Designing a minibinder for a bacterial DUF1214 domain-containing protein

The target is a DUF1214 domain-containing protein from bacteria.

Target sequence: MEALVVEVRPPACDYWMFALHNHWLESLDYRFRKIHVNKHTAAYRPDGTVQIVVAARDPGLPNWLDPCGHRSGTMCLRWIRAKTHPDPVTRVVKLTYRGAPLKDIE

Starting binder sequence: QKYNFLLFSDYDDDYDGGMPKDKNGNYLKPSGKGPDPDDKEAQKKELEKFLKKLKQYVKDNPDKNNRTTKSMIRAVKKKIKELSQ

All structures and outcomes described here are computed predictions, and none is an experimental measurement.

1. Problem: How does the binder fare with asparagine in place of Phe8 and glutamate in place of Gln43? Solution: It ranks far lower than the starting design, which remains the incumbent, and has no reliably predicted placement. Phe8, on the binder's strand, rests against the target's Leu25, Thr74 and Cys76, while helical Gln43 makes no lasting contact. Trading that nonpolar ring for a small amide is the likelier cause.

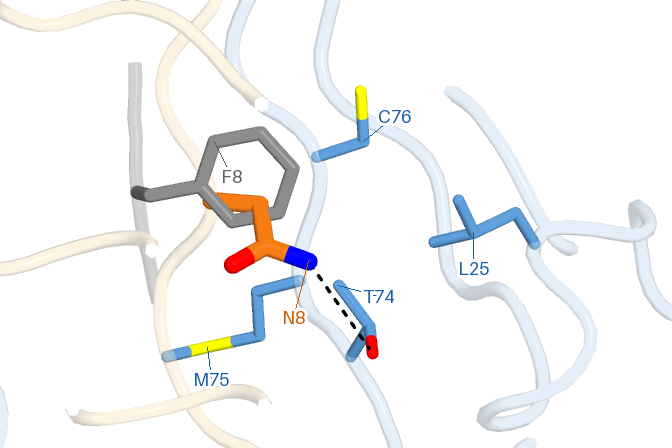
Asparagine in place of binder Phe8 near target Leu25, Thr74 and Cys76, with the old side chain gray, the new one orange and target residues blue. In every panel, a dashed line is a polar contact in that particular model; a bond that most other predictions lack is treated as absent in the text.

2. Problem: What happens with valine in place of the binder's Phe8 and glutamate in place of Asp10? Solution: This candidate ranks lower. Val8 keeps the backbone hydrogen bonds to target Met75 and Leu77 and still touches Thr74, but misses Leu25 and Cys76. Glu10 preserves the salt bridge to target Arg78, so valine's short reach may be the greater cost.

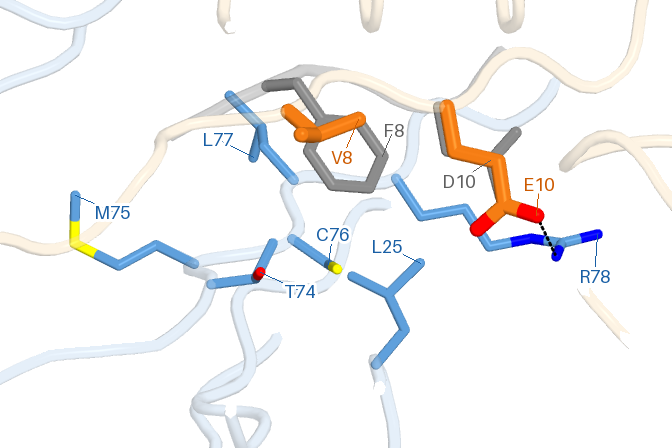
Valine in place of binder Phe8 and glutamate in place of Asp10, beside target Leu25, Thr74, Cys76 and Arg78.

3. Problem: Where does the binder rank with leucine in place of Phe8, glutamate in place of Tyr11 and tryptophan in place of Arg74? Solution: Far lower, with no dependable model of the complex. In the incumbent, Tyr11 lies against target Trp79 and His85, and helical Arg74 forms a salt bridge with target Asp87. Leucine keeps position 8 nonpolar, so losing the tyrosine ring or that charge pair may matter more.

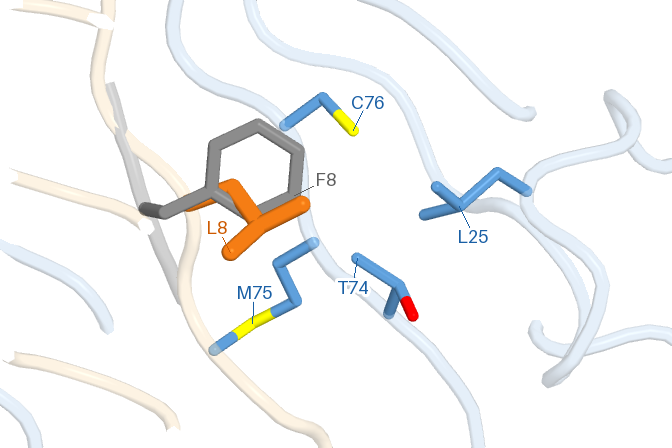
Leucine in place of binder Phe8, near target Leu25, Thr74 and Cys76.

4. Problem: What follows from arginine in place of the binder's Leu7 and glutamate in place of Phe8? Solution: The candidate falls far below the incumbent, and its position on the target is uncertain. Leu7 normally nestles against target Phe18, Met75 and Pro88. Both substitutions put charges into largely nonpolar contacts, where shedding water is probably costly.

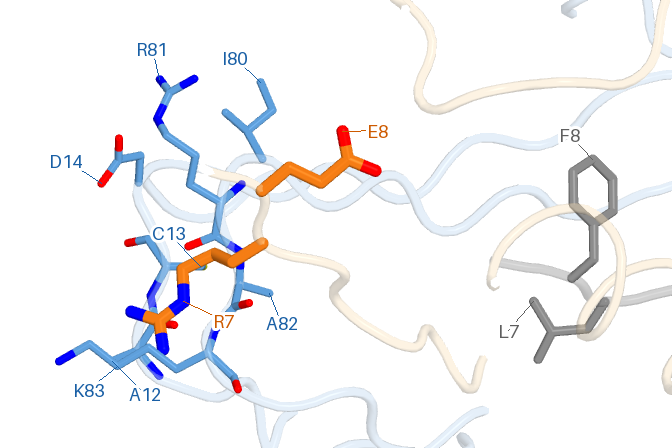
The candidate with arginine in place of binder Leu7 and glutamate in place of Phe8, overlaid on the earlier design's pose, with target residues including Asp14, Ile80 and Arg81.

5. Problem: How does the binder do with leucine in place of Phe5 and asparagine in place of Phe8? Solution: It ranks far lower, and no trustworthy arrangement emerges. Phe5, on the strand, covers target Leu4 and the stretch from His70 to Met75. Leucine offers less surface, but Asn8 also accompanies the drop in candidate 1, so leucine's own effect is unknown.

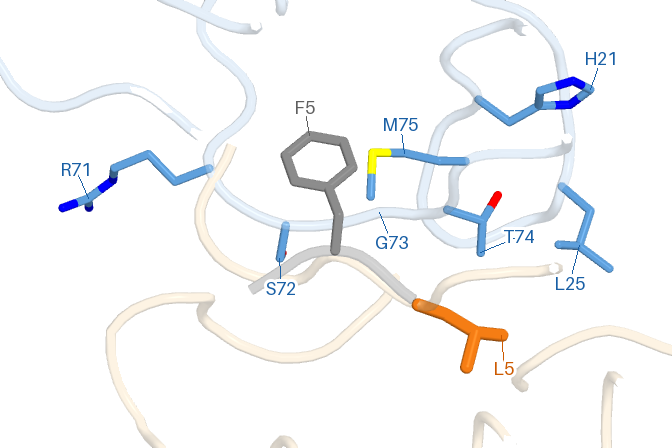
Leucine in place of binder Phe5, overlaid on the earlier design's pose, with target His21, Leu25 and Arg71 through Met75.

6. Problem: What comes of tyrosine in place of the binder's Phe5 and tyrosine in place of Asp12? Solution: The candidate ranks higher and becomes the incumbent, carrying both forward. Tyr5 keeps the old ring's contacts except target His70. Tyr12, at the strand's end, gives up a salt bridge to target Arg81 but bonds to it backbone to backbone, and lies against Arg78 as well as Ile80. Binder Asn4 also gains a backbone bond to target Gly73, while Phe8 loses Cys76. Fuller strand pairing and added ring surface may explain the gain, though neither substitution is tested alone.

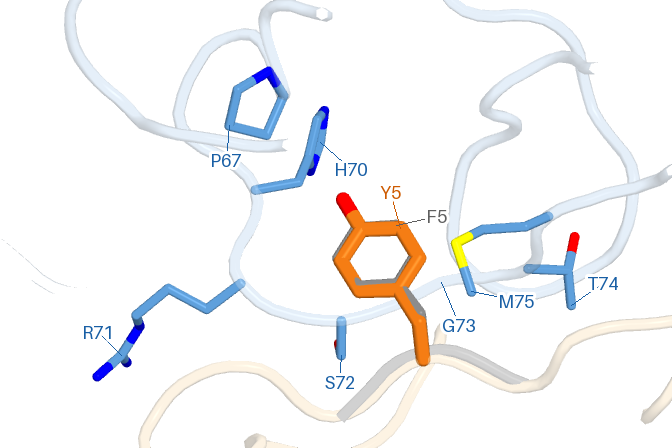
Tyrosine in place of binder Phe5, beside target Pro67 and His70 through Met75.

7. Problem: What is the effect of histidine in place of the binder's Tyr5 and isoleucine in place of Pro30? Solution: The ranking is far lower, with no convincing placement. Histidine is smaller and more polar than tyrosine and may cover target Leu4 and Met75 poorly. Pro30 only grazes target Trp24, but its rigidity could help shape the binder's loop.

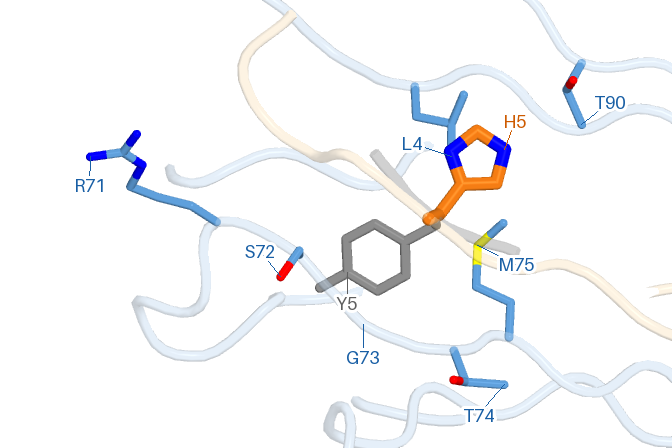
Histidine in place of binder Tyr5, near target Leu4 and Arg71 through Met75.

8. Problem: How does the binder fare with glutamate in place of Asp10 and aspartate in place of Tyr11? Solution: It ranks far lower. Glu10 retains the salt bridge to target Arg78 and adds contact with Cys76. Asp11 hydrogen-bonds to target His85 but no longer reaches Trp79, and neighboring Tyr12 loses its backbone bond to target Arg81. The new polar contact apparently cannot replace a ring against tryptophan.

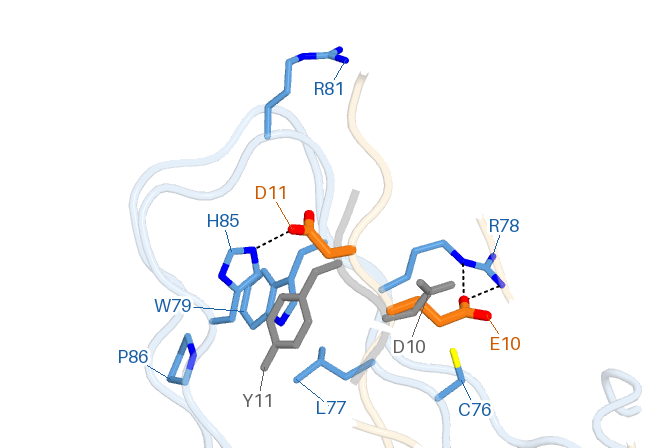
Glutamate in place of binder Asp10 and aspartate in place of Tyr11, with target Cys76, Arg78, Trp79 and His85.

9. Problem: What happens with histidine in place of the binder's Phe8, serine in place of Asp13 and asparagine in place of Gly32? Solution: This candidate lands far lower and cannot be placed reliably. In the incumbent's loops, Asp13 hydrogen-bonds to target His85 and Gly32 brushes target Trp24. A polar ring may suit target Leu25 and Thr74 poorly, though either loop change could contribute.

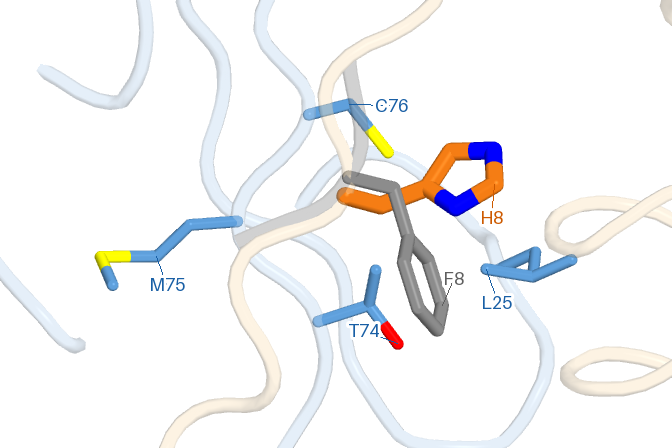
Histidine in place of binder Phe8, near target Leu25, Thr74 and Cys76.

10. Problem: Where does the binder rank with leucine in place of Phe8 and isoleucine in place of Asp10? Solution: Higher, and both pass into the new incumbent. Leu8 keeps target Thr74 and the backbone pairing, though it misses Leu25 in this model. Ile10 forfeits the salt bridge to target Arg78 but still lies against that residue and adds Cys76. Elsewhere, binder Tyr5 bonds to the backbone of target His70 and binder Asp14 pairs with target Arg81, while Asn4 loses its bond to target Gly73. Isoleucine's nonpolar surface and preference for strands may help, and leucine alone seems an unlikely cause of candidate 3's drop.

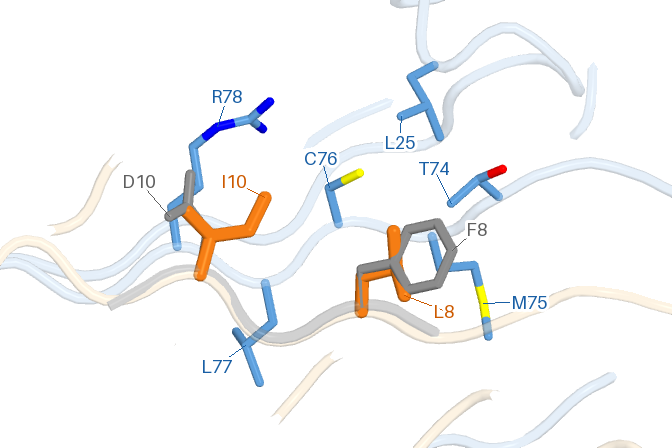
Leucine in place of binder Phe8 and isoleucine in place of Asp10, with target Leu25, Thr74, Cys76 and Arg78.

11. Problem: What follows from lysine in place of the binder's Tyr11 and glutamate in place of Asp38? Solution: The candidate ranks far lower, leaving the complex unresolved. Loop residue Asp38 only skims target Arg71, and glutamate keeps its charge. Suspicion falls on lysine, which offers no flat ring to target Trp79 and His85.

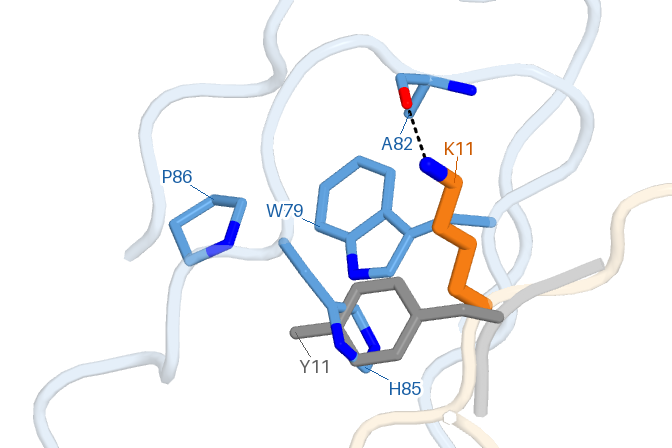
Lysine in place of binder Tyr11, near target Trp79 and His85.

12. Problem: How does the binder do with valine in place of Leu6 and threonine in place of Leu7? Solution: It drops far lower, without a credible placement. Leu6 contributes backbone bonds to target Gly73 and Met75, which valine could in principle keep. Leu7 meets target Val6, Met75 and Pro88, a nonpolar patch that the shorter, polar threonine probably fills badly.

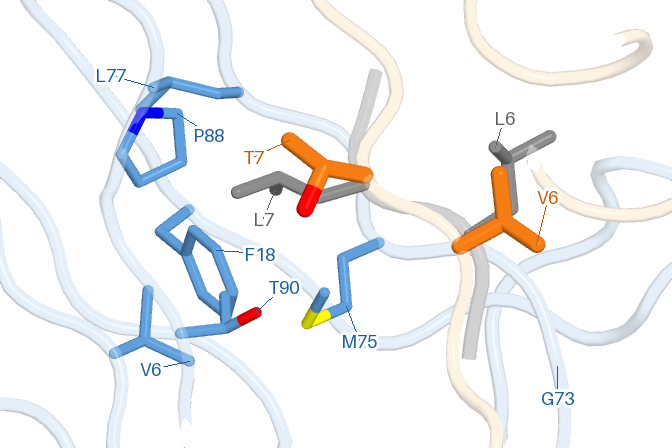
Valine in place of binder Leu6 and threonine in place of Leu7, with target Val6, Phe18, Met75 and Pro88.

13. Problem: What comes of serine in place of the binder's Gln1, alanine in place of Ser9 and serine in place of Glu46? Solution: This candidate ranks higher and takes over as incumbent with all three. Terminal position 1 and strand position 9 touch the target only lightly, before and after. On the first helix, Ser46 hydrogen-bonds to target His23, where glutamate has no lasting contact. Binder Pro30 gains target Leu25, while Asp14 loses its salt bridge to target Arg81 and Ser31 its backbone bond to target His23. The Ser46 bond may help, but its share is not isolated.

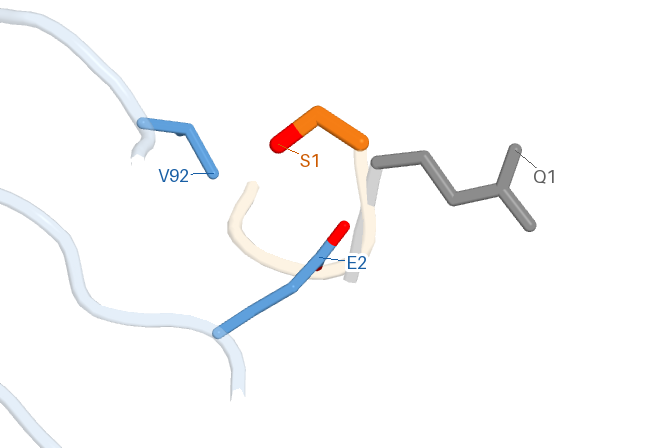
Serine in place of binder Gln1, near target Glu2 and Val92.

14. Problem: What is the effect of proline in place of the binder's Met19 and glutamine in place of Lys21? Solution: The result ranks far lower. In this loop, Met19 leans on target Leu25 and proline does not, while position 21 has no lasting contact either way. Binder Ile10 also loses target Cys76, Tyr12 its backbone bond to target Arg81, and Arg67 its packing against target His85. Proline may reshape the loop and disturb the wider fit.

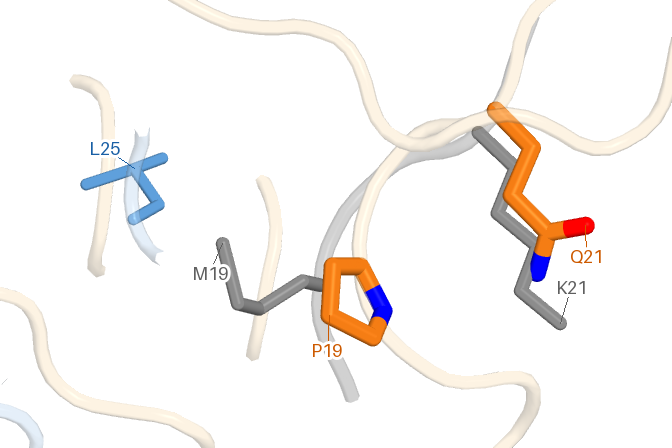
Proline in place of binder Met19 and glutamine in place of Lys21, with target Leu25.

15. Problem: How does the binder fare with proline in place of Lys33, lysine in place of Glu48 and arginine in place of Lys78? Solution: It ranks about level, so the incumbent stays. Loop position 33 grazes target His23 and Trp24 with either side chain. On the helices, position 48 still lacks steady contact and the binder's new Arg78 merely brushes target Asp87. Binder Leu7 picks up target Phe18, but these peripheral substitutions seem to change little overall.

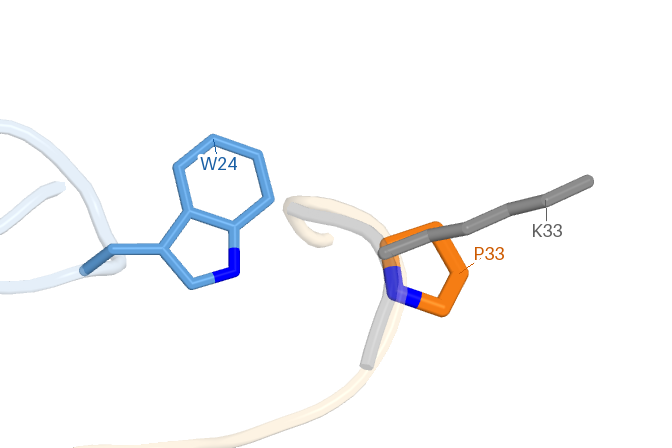
Proline in place of binder Lys33, near target Trp24.

16. Problem: What happens with glutamate in place of the binder's Ser1, valine in place of Leu8 and asparagine in place of Tyr11? Solution: The candidate ranks far lower, with no reliable binding arrangement. Ser1 has only faint contact with target Glu2 and Val92. In this incumbent Leu8 reaches target Leu25 as well as Thr74, and valine may fall short. Asparagine removes the ring from target Trp79 and His85, a loss that accompanies a large drop wherever it occurs.

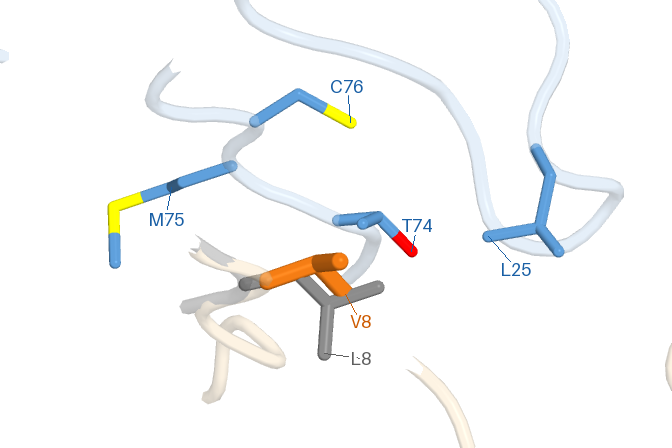
Valine in place of binder Leu8, near target Leu25, Thr74 and Cys76.

The best design is candidate 13, which ranks far higher than the start and has a confidently predicted interface. It carries the substitutions Ser1, Tyr5, Leu8, Ala9, Ile10, Tyr12 and Ser46.

Final binder sequence: SKYNYLLLAIYYDDYDGGMPKDKNGNYLKPSGKGPDPDDKEAQKKSLEKFLKKLKQYVKDNPDKNNRTTKSMIRAVKKKIKELSQ

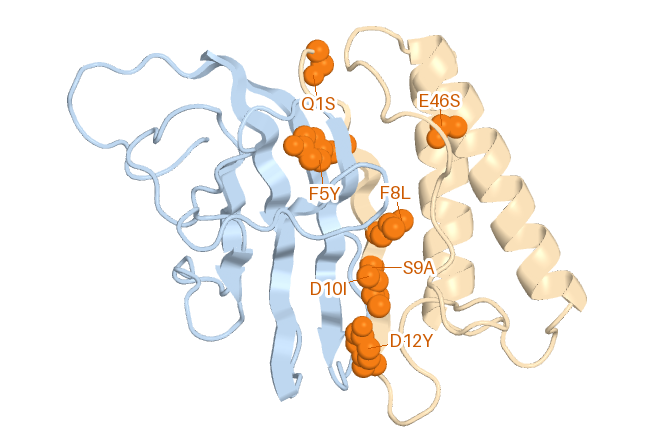
The whole final complex, with the target pale blue, the binder pale orange and side chains that differ from the start as orange spheres.

What does this target want from a binder? The predictions favor a strand, binder positions 4 to 12, that pairs its backbone with target Arg71 through Arg81 and presents mostly nonpolar or aromatic side chains. They favor tyrosine or phenylalanine at 5 over target Leu4 and Met75, leucine at 7 against Met75 and Pro88, and leucine or phenylalanine at 8 beside Leu25 and Thr74. Farther along, they favor isoleucine at 10 against target Cys76 and Arg78, tyrosine at 11 against Trp79 and His85, and tyrosine at 12 against Arg78 and Ile80. The original salt bridges at 10 and 12 appear dispensable. Beyond the strand, the favored design sets Met19 and Pro30 against target Leu25 and a small polar Ser46 beside target His23.

The predictions disfavor polar or charged side chains at binder positions 7, 8 and 11, histidine at 5, valine at 8 and proline at 19. Because every candidate combines substitutions, these preferences are inferences, firmest at 8 and 11, where the pattern repeats.